Substitutions in a nanobody against a head-tail connector protein

The target, a head-tail connector protein or one domain of it, has this sequence: MEKVFWTPKQLRIQARLEPDDDSLDDQLSLYARAAVRSVEHGTKRVLYPPDQPLPDDAPANALQANEDIQLAILMMVAHWFDNPGAVNIGNITSEIPLGYRHLTDPHRWYSV

The starting nanobody has this sequence: EVQLVESGGGLVQAGDSLRLSCTASGRSLSNKAIAWFRQAPGKEREFVSVITPSSGVSDYADSVRGRFSISADSAKNTVYLQMNSLKPEDTAVYYCAVRIKSDSTTLLDPEEYDHWGQGTQVTVSS

Numbering runs sequentially along each chain, with no antibody scheme. The site centers on a target helix bearing acidic Asp26, polar Gln27, hydrophobic Leu30 and Tyr31, and basic Arg33 and Arg37. It also takes in the target's N-terminal stretch, from Glu2 to Pro8. All three of the nanobody's binding loops, CDR1, CDR2 and CDR3, touch it.

Structures and effects alike come from comparing computed models of the complex, not from measurement. Each design adds substitutions to the best nanobody so far, the incumbent, and is judged against it.

1. Val57 to Leu and Asp59 to Tyr, both in CDR2, are predicted to diminish binding sharply. No reliable complex emerges. In the incumbent, Val57 rests on the target's Leu30 and Tyr31, while Asp59 forms salt bridges with its Arg33 and Arg37. Tyrosine lacks the charge for those bridges, a plausible cause, though the larger leucine may also fit poorly.

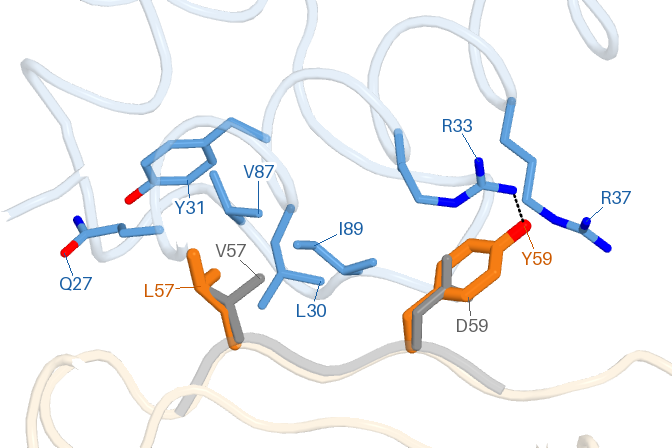
Val57 to Leu and Asp59 to Tyr near target Leu30, Tyr31, Arg33 and Arg37, with old side chains gray, new ones orange and target residues blue. Throughout, dashed lines are the polar contacts of just the one model drawn; the description keeps to bonds found in a majority of the models.

2. With Ala33 to Asn in CDR1 and Thr52 to Leu in CDR2, predicted affinity decreases. Asn33 hydrogen-bonds to the target's Asp26 and reaches its Leu30. Leu52, however, keeps only target Gln27, where threonine also touched Asp26 and Leu30, and the binder's Ser55 loses Gln27. The looser CDR2 packing may outweigh what asparagine adds.

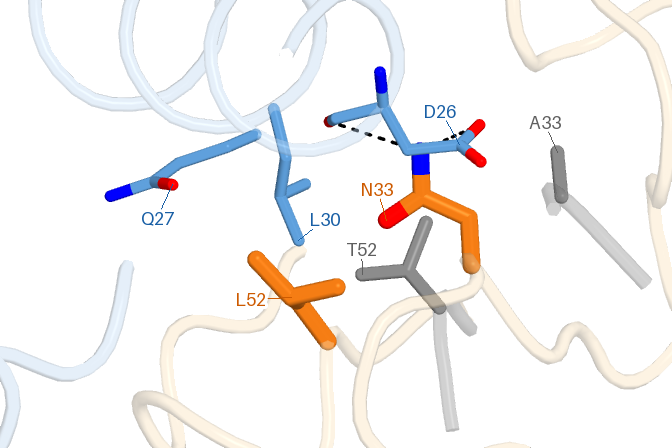
Thr52 to Leu and Ala33 to Asn beside target Asp26, Gln27 and Leu30.

3. Asn31 to Gly in CDR1 and Thr106 to Asp in CDR3 are predicted to be damaging. Glycine gives up a hydrogen bond to the backbone of target Ser23. Aspartate puts a negative charge beside target Glu2, where threonine had packed, and the binder's Leu107 and Leu108 both lose their backbone hydrogen bonds to that glutamate. Charge repulsion probably contributes.

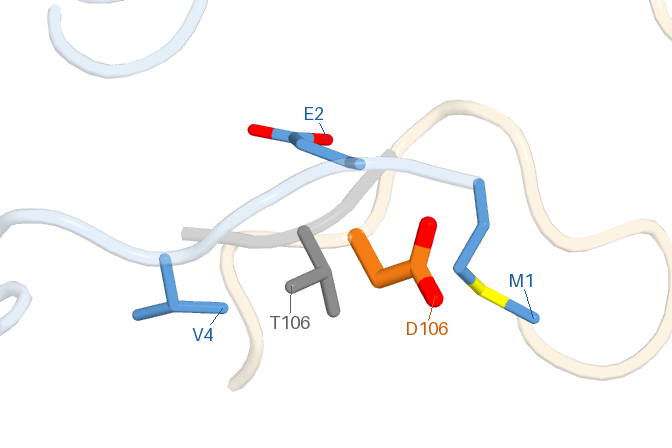
Thr106 to Asp near target Met1, Glu2 and Val4.

4. Ala33 to His and Val57 to Tyr bring a steep decrease in predicted affinity. The model cannot place this nanobody with confidence. Ala33 normally sits against target Asp26, hydrogen-bonding through its backbone, and Val57 lies on target Leu30 and Tyr31. Rings may be too bulky for such close quarters.

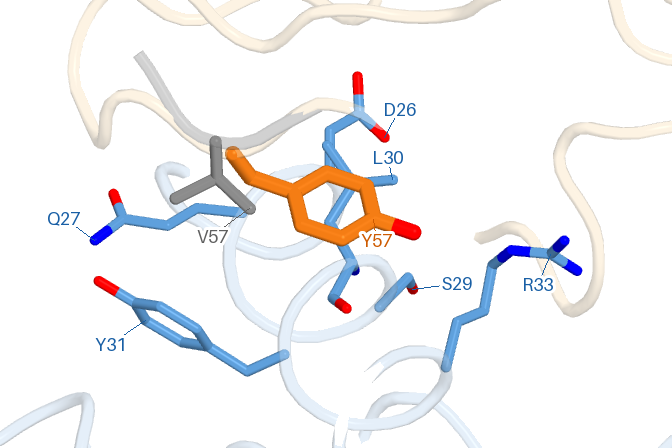
Val57 to Tyr, laid onto the incumbent's pose, near target Gln27, Leu30 and Tyr31.

5. Ser55 to Glu in CDR2 and Arg99 to Tyr in CDR3 are predicted to be severely damaging. No dependable pose remains. Ser55 had touched target Gln27, and Arg99 had formed a salt bridge with target Asp26. The pair removes a positive charge and adds a negative one, which likely suits this acidic end of the helix badly.

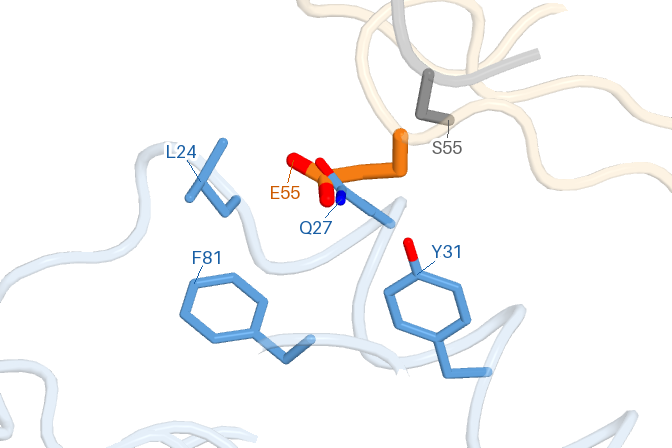
Ser55 to Glu, laid onto the incumbent's pose, near target Leu24, Gln27 and Tyr31.

6. With Asp59 to Tyr and Arg99 to Leu, predicted affinity decreases greatly. The binding position becomes uncertain. Neutral side chains replace the partners of target Arg33 and Arg37 at one end of the site and Asp26 at the other, suggesting that complementary charges help orient the nanobody.

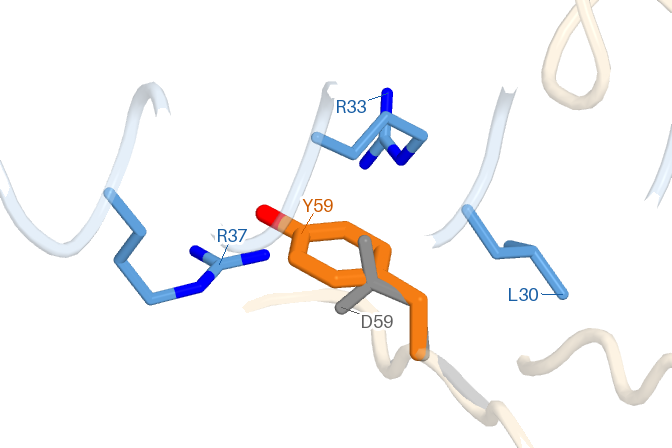
Asp59 to Tyr, laid onto the incumbent's pose, facing target Leu30, Arg33 and Arg37.

7. Leu108 to Gln and Asp109 to Asn, in CDR3, are predicted to diminish binding. Gln108 keeps leucine's backbone hydrogen bond to target Glu2 and its packing on Glu2 and Arg33. Residue 109 only grazes Glu2 in either form, so the contacts do not explain the loss.

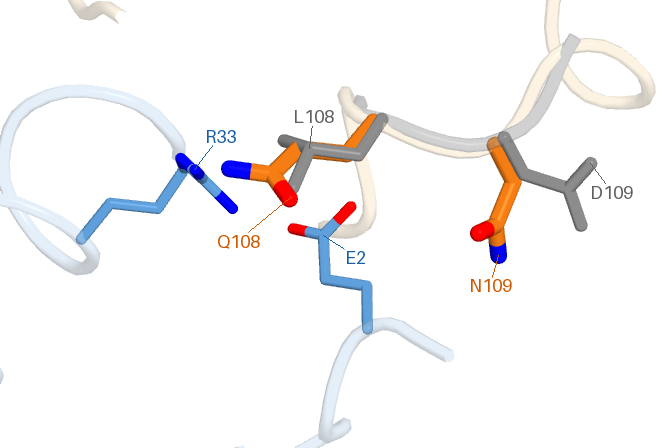
Leu108 to Gln and Asp109 to Asn near target Glu2 and Arg33.

8. Lys32 to His in CDR1 and Arg99 to Gln are predicted to diminish binding drastically. The model settles on no convincing complex. Lys32 had only brushed target Asp26, whereas Arg99 had formed a salt bridge with it. Glutamine is polar but uncharged, so the weakened attraction to this aspartate is a likely cause.

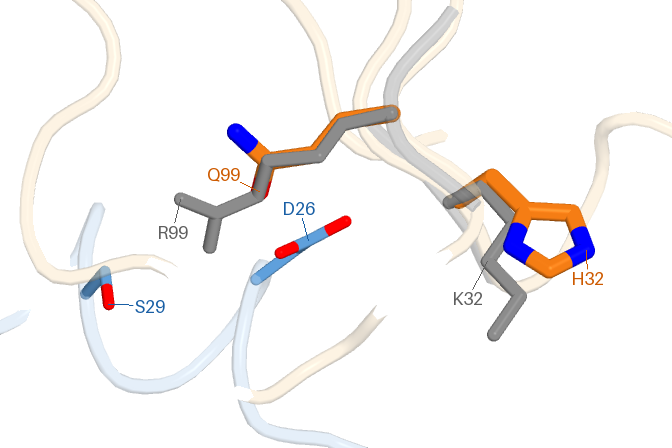
Arg99 to Gln and Lys32 to His, laid onto the incumbent's pose, near target Asp26 and Ser29.

9. Ser58 to Ala in CDR2 and Leu107 to Phe in CDR3 are predicted to boost binding. Phe107 keeps the backbone hydrogen bond to target Glu2 and extends leucine's packing on Ser29 and Leu30 to Asp26 and Arg33. The binder's Val50, Val57 and Thr105 also gain helix contacts, although Leu108 leaves target Arg33. Residue 58 stays marginal, so the broad ring lying along the helix seems the likelier contributor. This design becomes the incumbent.

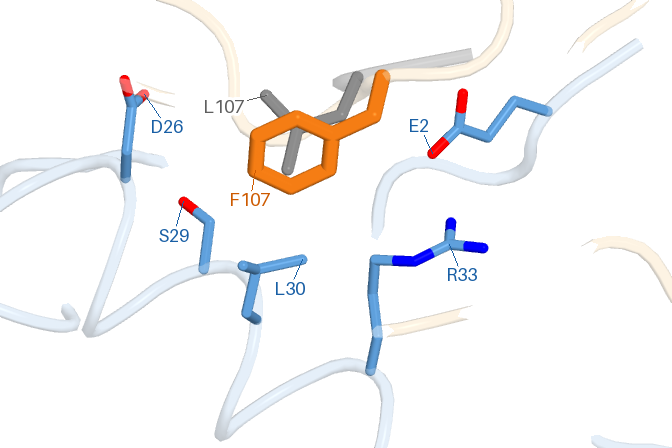
Leu107 to Phe among target Glu2, Asp26, Ser29, Leu30 and Arg33.

10. With Thr52 to Ile and Phe107 to His, predicted affinity decreases steeply. The nanobody shifts to a different pose. Both positions leave the helix, Ile52 for the target's Ala60, Asn61 and Trp109, and His107 for its Trp109 and Tyr110. A smaller, more polar ring may be a poor replacement for phenylalanine against target Leu30.

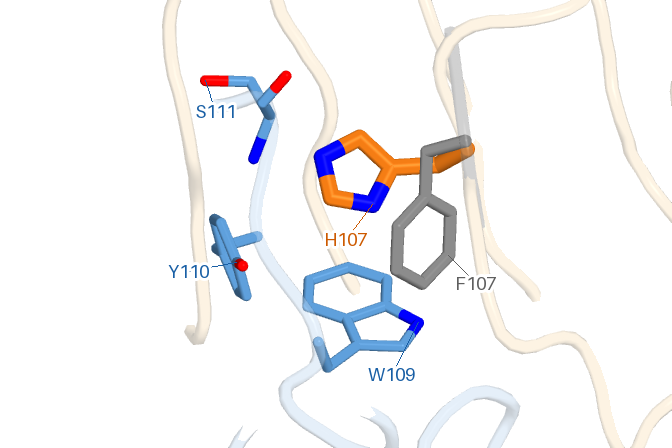
Phe107 to His, with the incumbent laid onto the new pose, near target Trp109, Tyr110 and Ser111.

11. Thr52 to Ile and Ser55 to Thr are predicted to be damaging. Ile52 keeps target Asp26 but trades Gln27 for Leu30. Thr55 scarcely reaches Gln27, and the binder's Val57 loses it too, so the added bulk seems to loosen CDR2 there. Since Ile52 stays on the helix here, His107 probably had a part in the previous design's shift.

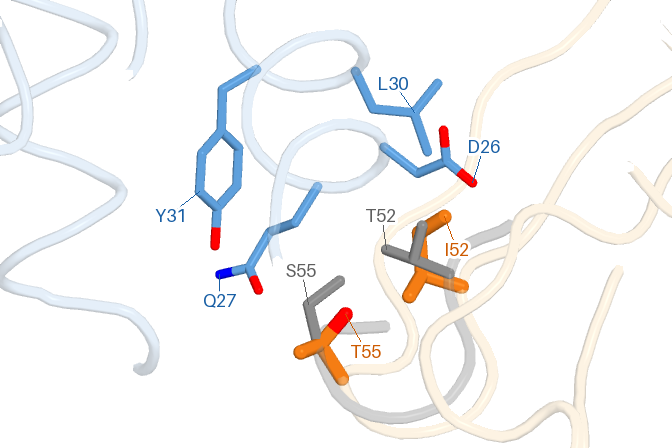
Thr52 to Ile and Ser55 to Thr beside target Asp26, Gln27, Leu30 and Tyr31.

12. Arg99 to Pro and Thr106 to Phe decrease predicted affinity. Proline forfeits the salt bridge to target Asp26, though the complex still forms in the model. Phe106 adds target Val4 to threonine's contact with Glu2, but the binder's Thr105 slips off target Pro8 and Ser29. The new packing apparently fails to cover these losses.

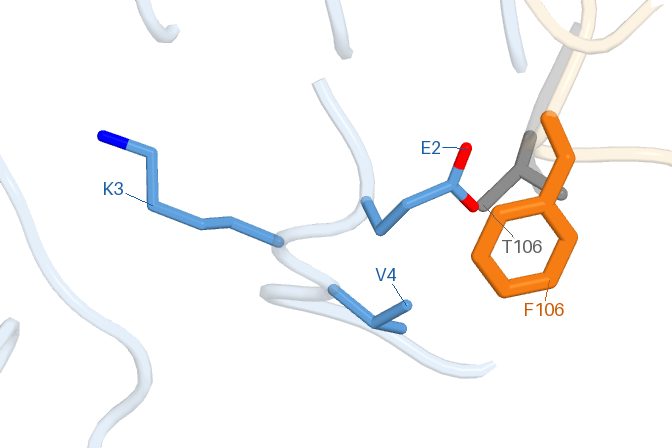
Thr106 to Phe near target Glu2, Lys3 and Val4.

13. Thr52 to Ser and Thr106 to Asp are predicted to diminish binding. Serine, lacking threonine's methyl group, loses target Asp26, although the binder's Ser54 gains a hydrogen bond to target Gln27. Asp106 again faces the negative charge of target Glu2, and the binder's Leu108 again loses its backbone hydrogen bond there, supporting the idea of repulsion.

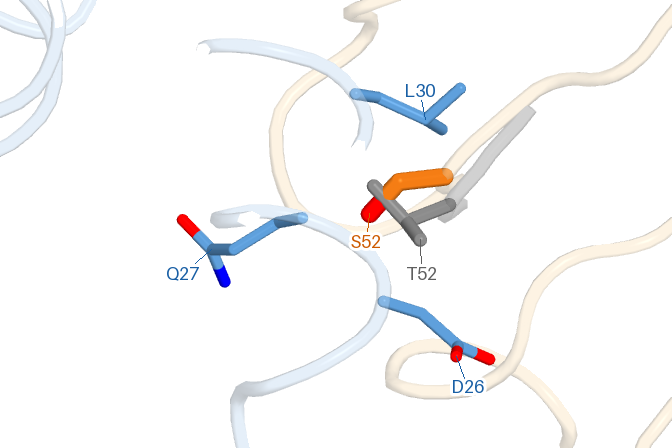
Thr52 to Ser beside target Asp26, Gln27 and Leu30.

14. With Ser102 to Gly and Thr105 to Val, both in CDR3, predicted affinity increases. Thr105 had touched target Pro8 and Ser29; valine, similar in shape but nonpolar, nestles against the hydrophobic Val4, Trp6 and Pro8. Gly102 makes little contact, but its flexibility may help the neighboring Asp103, which gains a salt bridge to target Arg12 and a backbone hydrogen bond to target Asp25, despite that residue's like charge. Either substitution could be responsible, and both pass into the new incumbent.

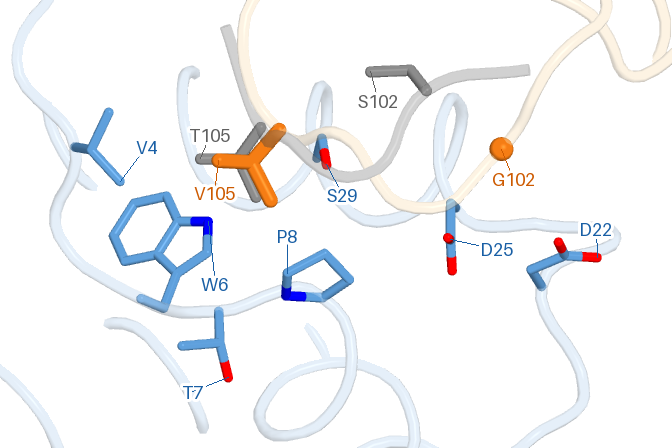
Thr105 to Val and Ser102 to Gly near target Val4, Trp6, Pro8, Asp22 and Asp25.

15. Gly56 to Ser and Ala58 to Ser, in CDR2, are predicted to be tolerated, with essentially no change. Residue 56 has no consistent target contact in either form, and residue 58 only skims the helix. This reversal at 58 further suggests that Phe107 drove the gain in design 9. The incumbent stays.

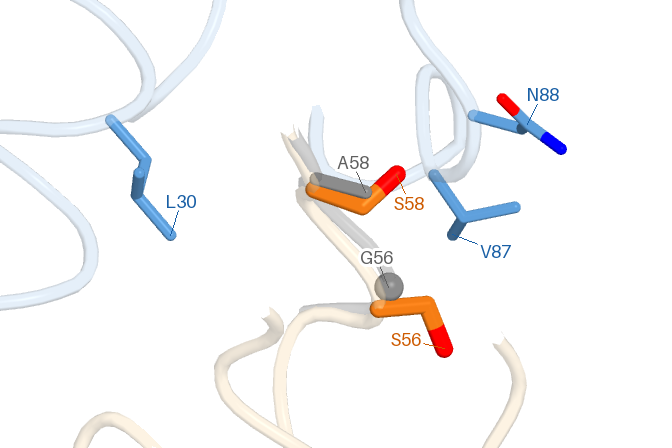
Ala58 to Ser and Gly56 to Ser near target Leu30, Val87 and Asn88.

16. Ala33 to Arg and Val57 to Ala are predicted to be highly damaging. No trustworthy pose is found. Arginine might seem a natural partner for target Asp26, but alanine already sits against it, probably leaving little room. Shortening Val57 would also thin its packing on target Gln27, Leu30 and Tyr31.

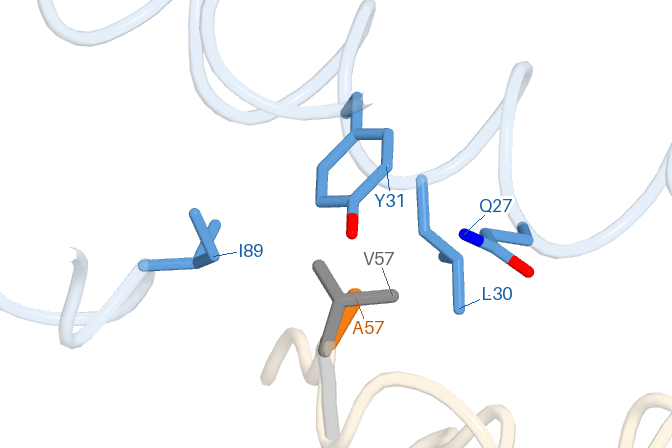
Val57 to Ala, laid onto the incumbent's pose, near target Gln27, Leu30 and Tyr31.

17. With Ala33 to Arg and Thr106 to Val, predicted affinity decreases sharply. Again the nanobody has no well-defined placement, this time with Val57 intact. Valine is close in size to the threonine resting on target Glu2, so crowding by arginine at target Asp26 is the likelier cause, though it is never tested alone.

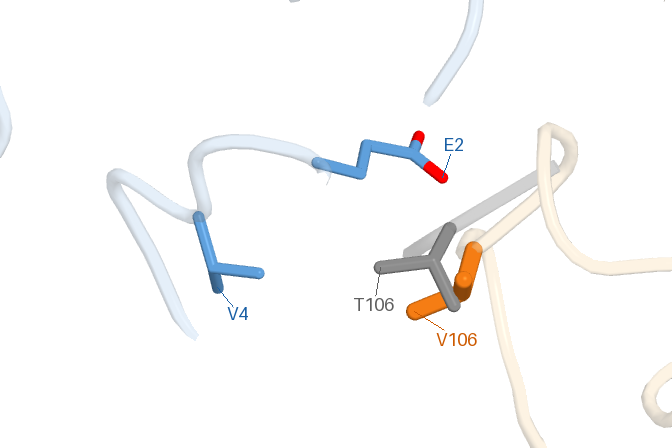
Thr106 to Val, laid onto the incumbent's pose, near target Glu2 and Val4.

The best overall is design 14, which carries Ser58 to Ala, Ser102 to Gly, Thr105 to Val and Leu107 to Phe. Its predicted affinity is far above that of the starting nanobody, and its modelled interface is moderately confident.

Its sequence is: EVQLVESGGGLVQAGDSLRLSCTASGRSLSNKAIAWFRQAPGKEREFVSVITPSSGVADYADSVRGRFSISADSAKNTVYLQMNSLKPEDTAVYYCAVRIKGDSVTFLDPEEYDHWGQGTQVTVSS

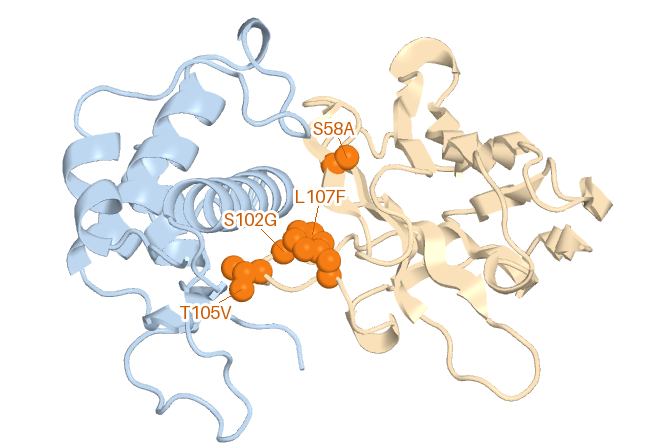
The whole final complex, with the target pale blue, the nanobody pale orange and the side chains that differ from the start as orange spheres.

Substitutions came in pairs, so preferences at single positions are inferences. The predictions favor complementary charges: the binder's Arg99 against target Asp26, Asp59 against Arg33 and Arg37, and Asp103 against Arg12. They favor hydrophobic packing, with phenylalanine at binder position 107 along the helix, valine at 57 on target Leu30 and Tyr31, and valine at 105 on target Val4, Trp6 and Pro8. Compact Ala33, Thr52 and Ser55 suit the surface around target Asp26 and Gln27, while the binder's backbone at 107 and 108 holds target Glu2. Glycine appears to suit position 102, and 56 and 58 accept small changes. The predictions disfavor removing the salt bridges, adding bulk at 33, resizing 52 or 57, putting histidine at 107, and placing an acid at 106 beside the target's Glu2.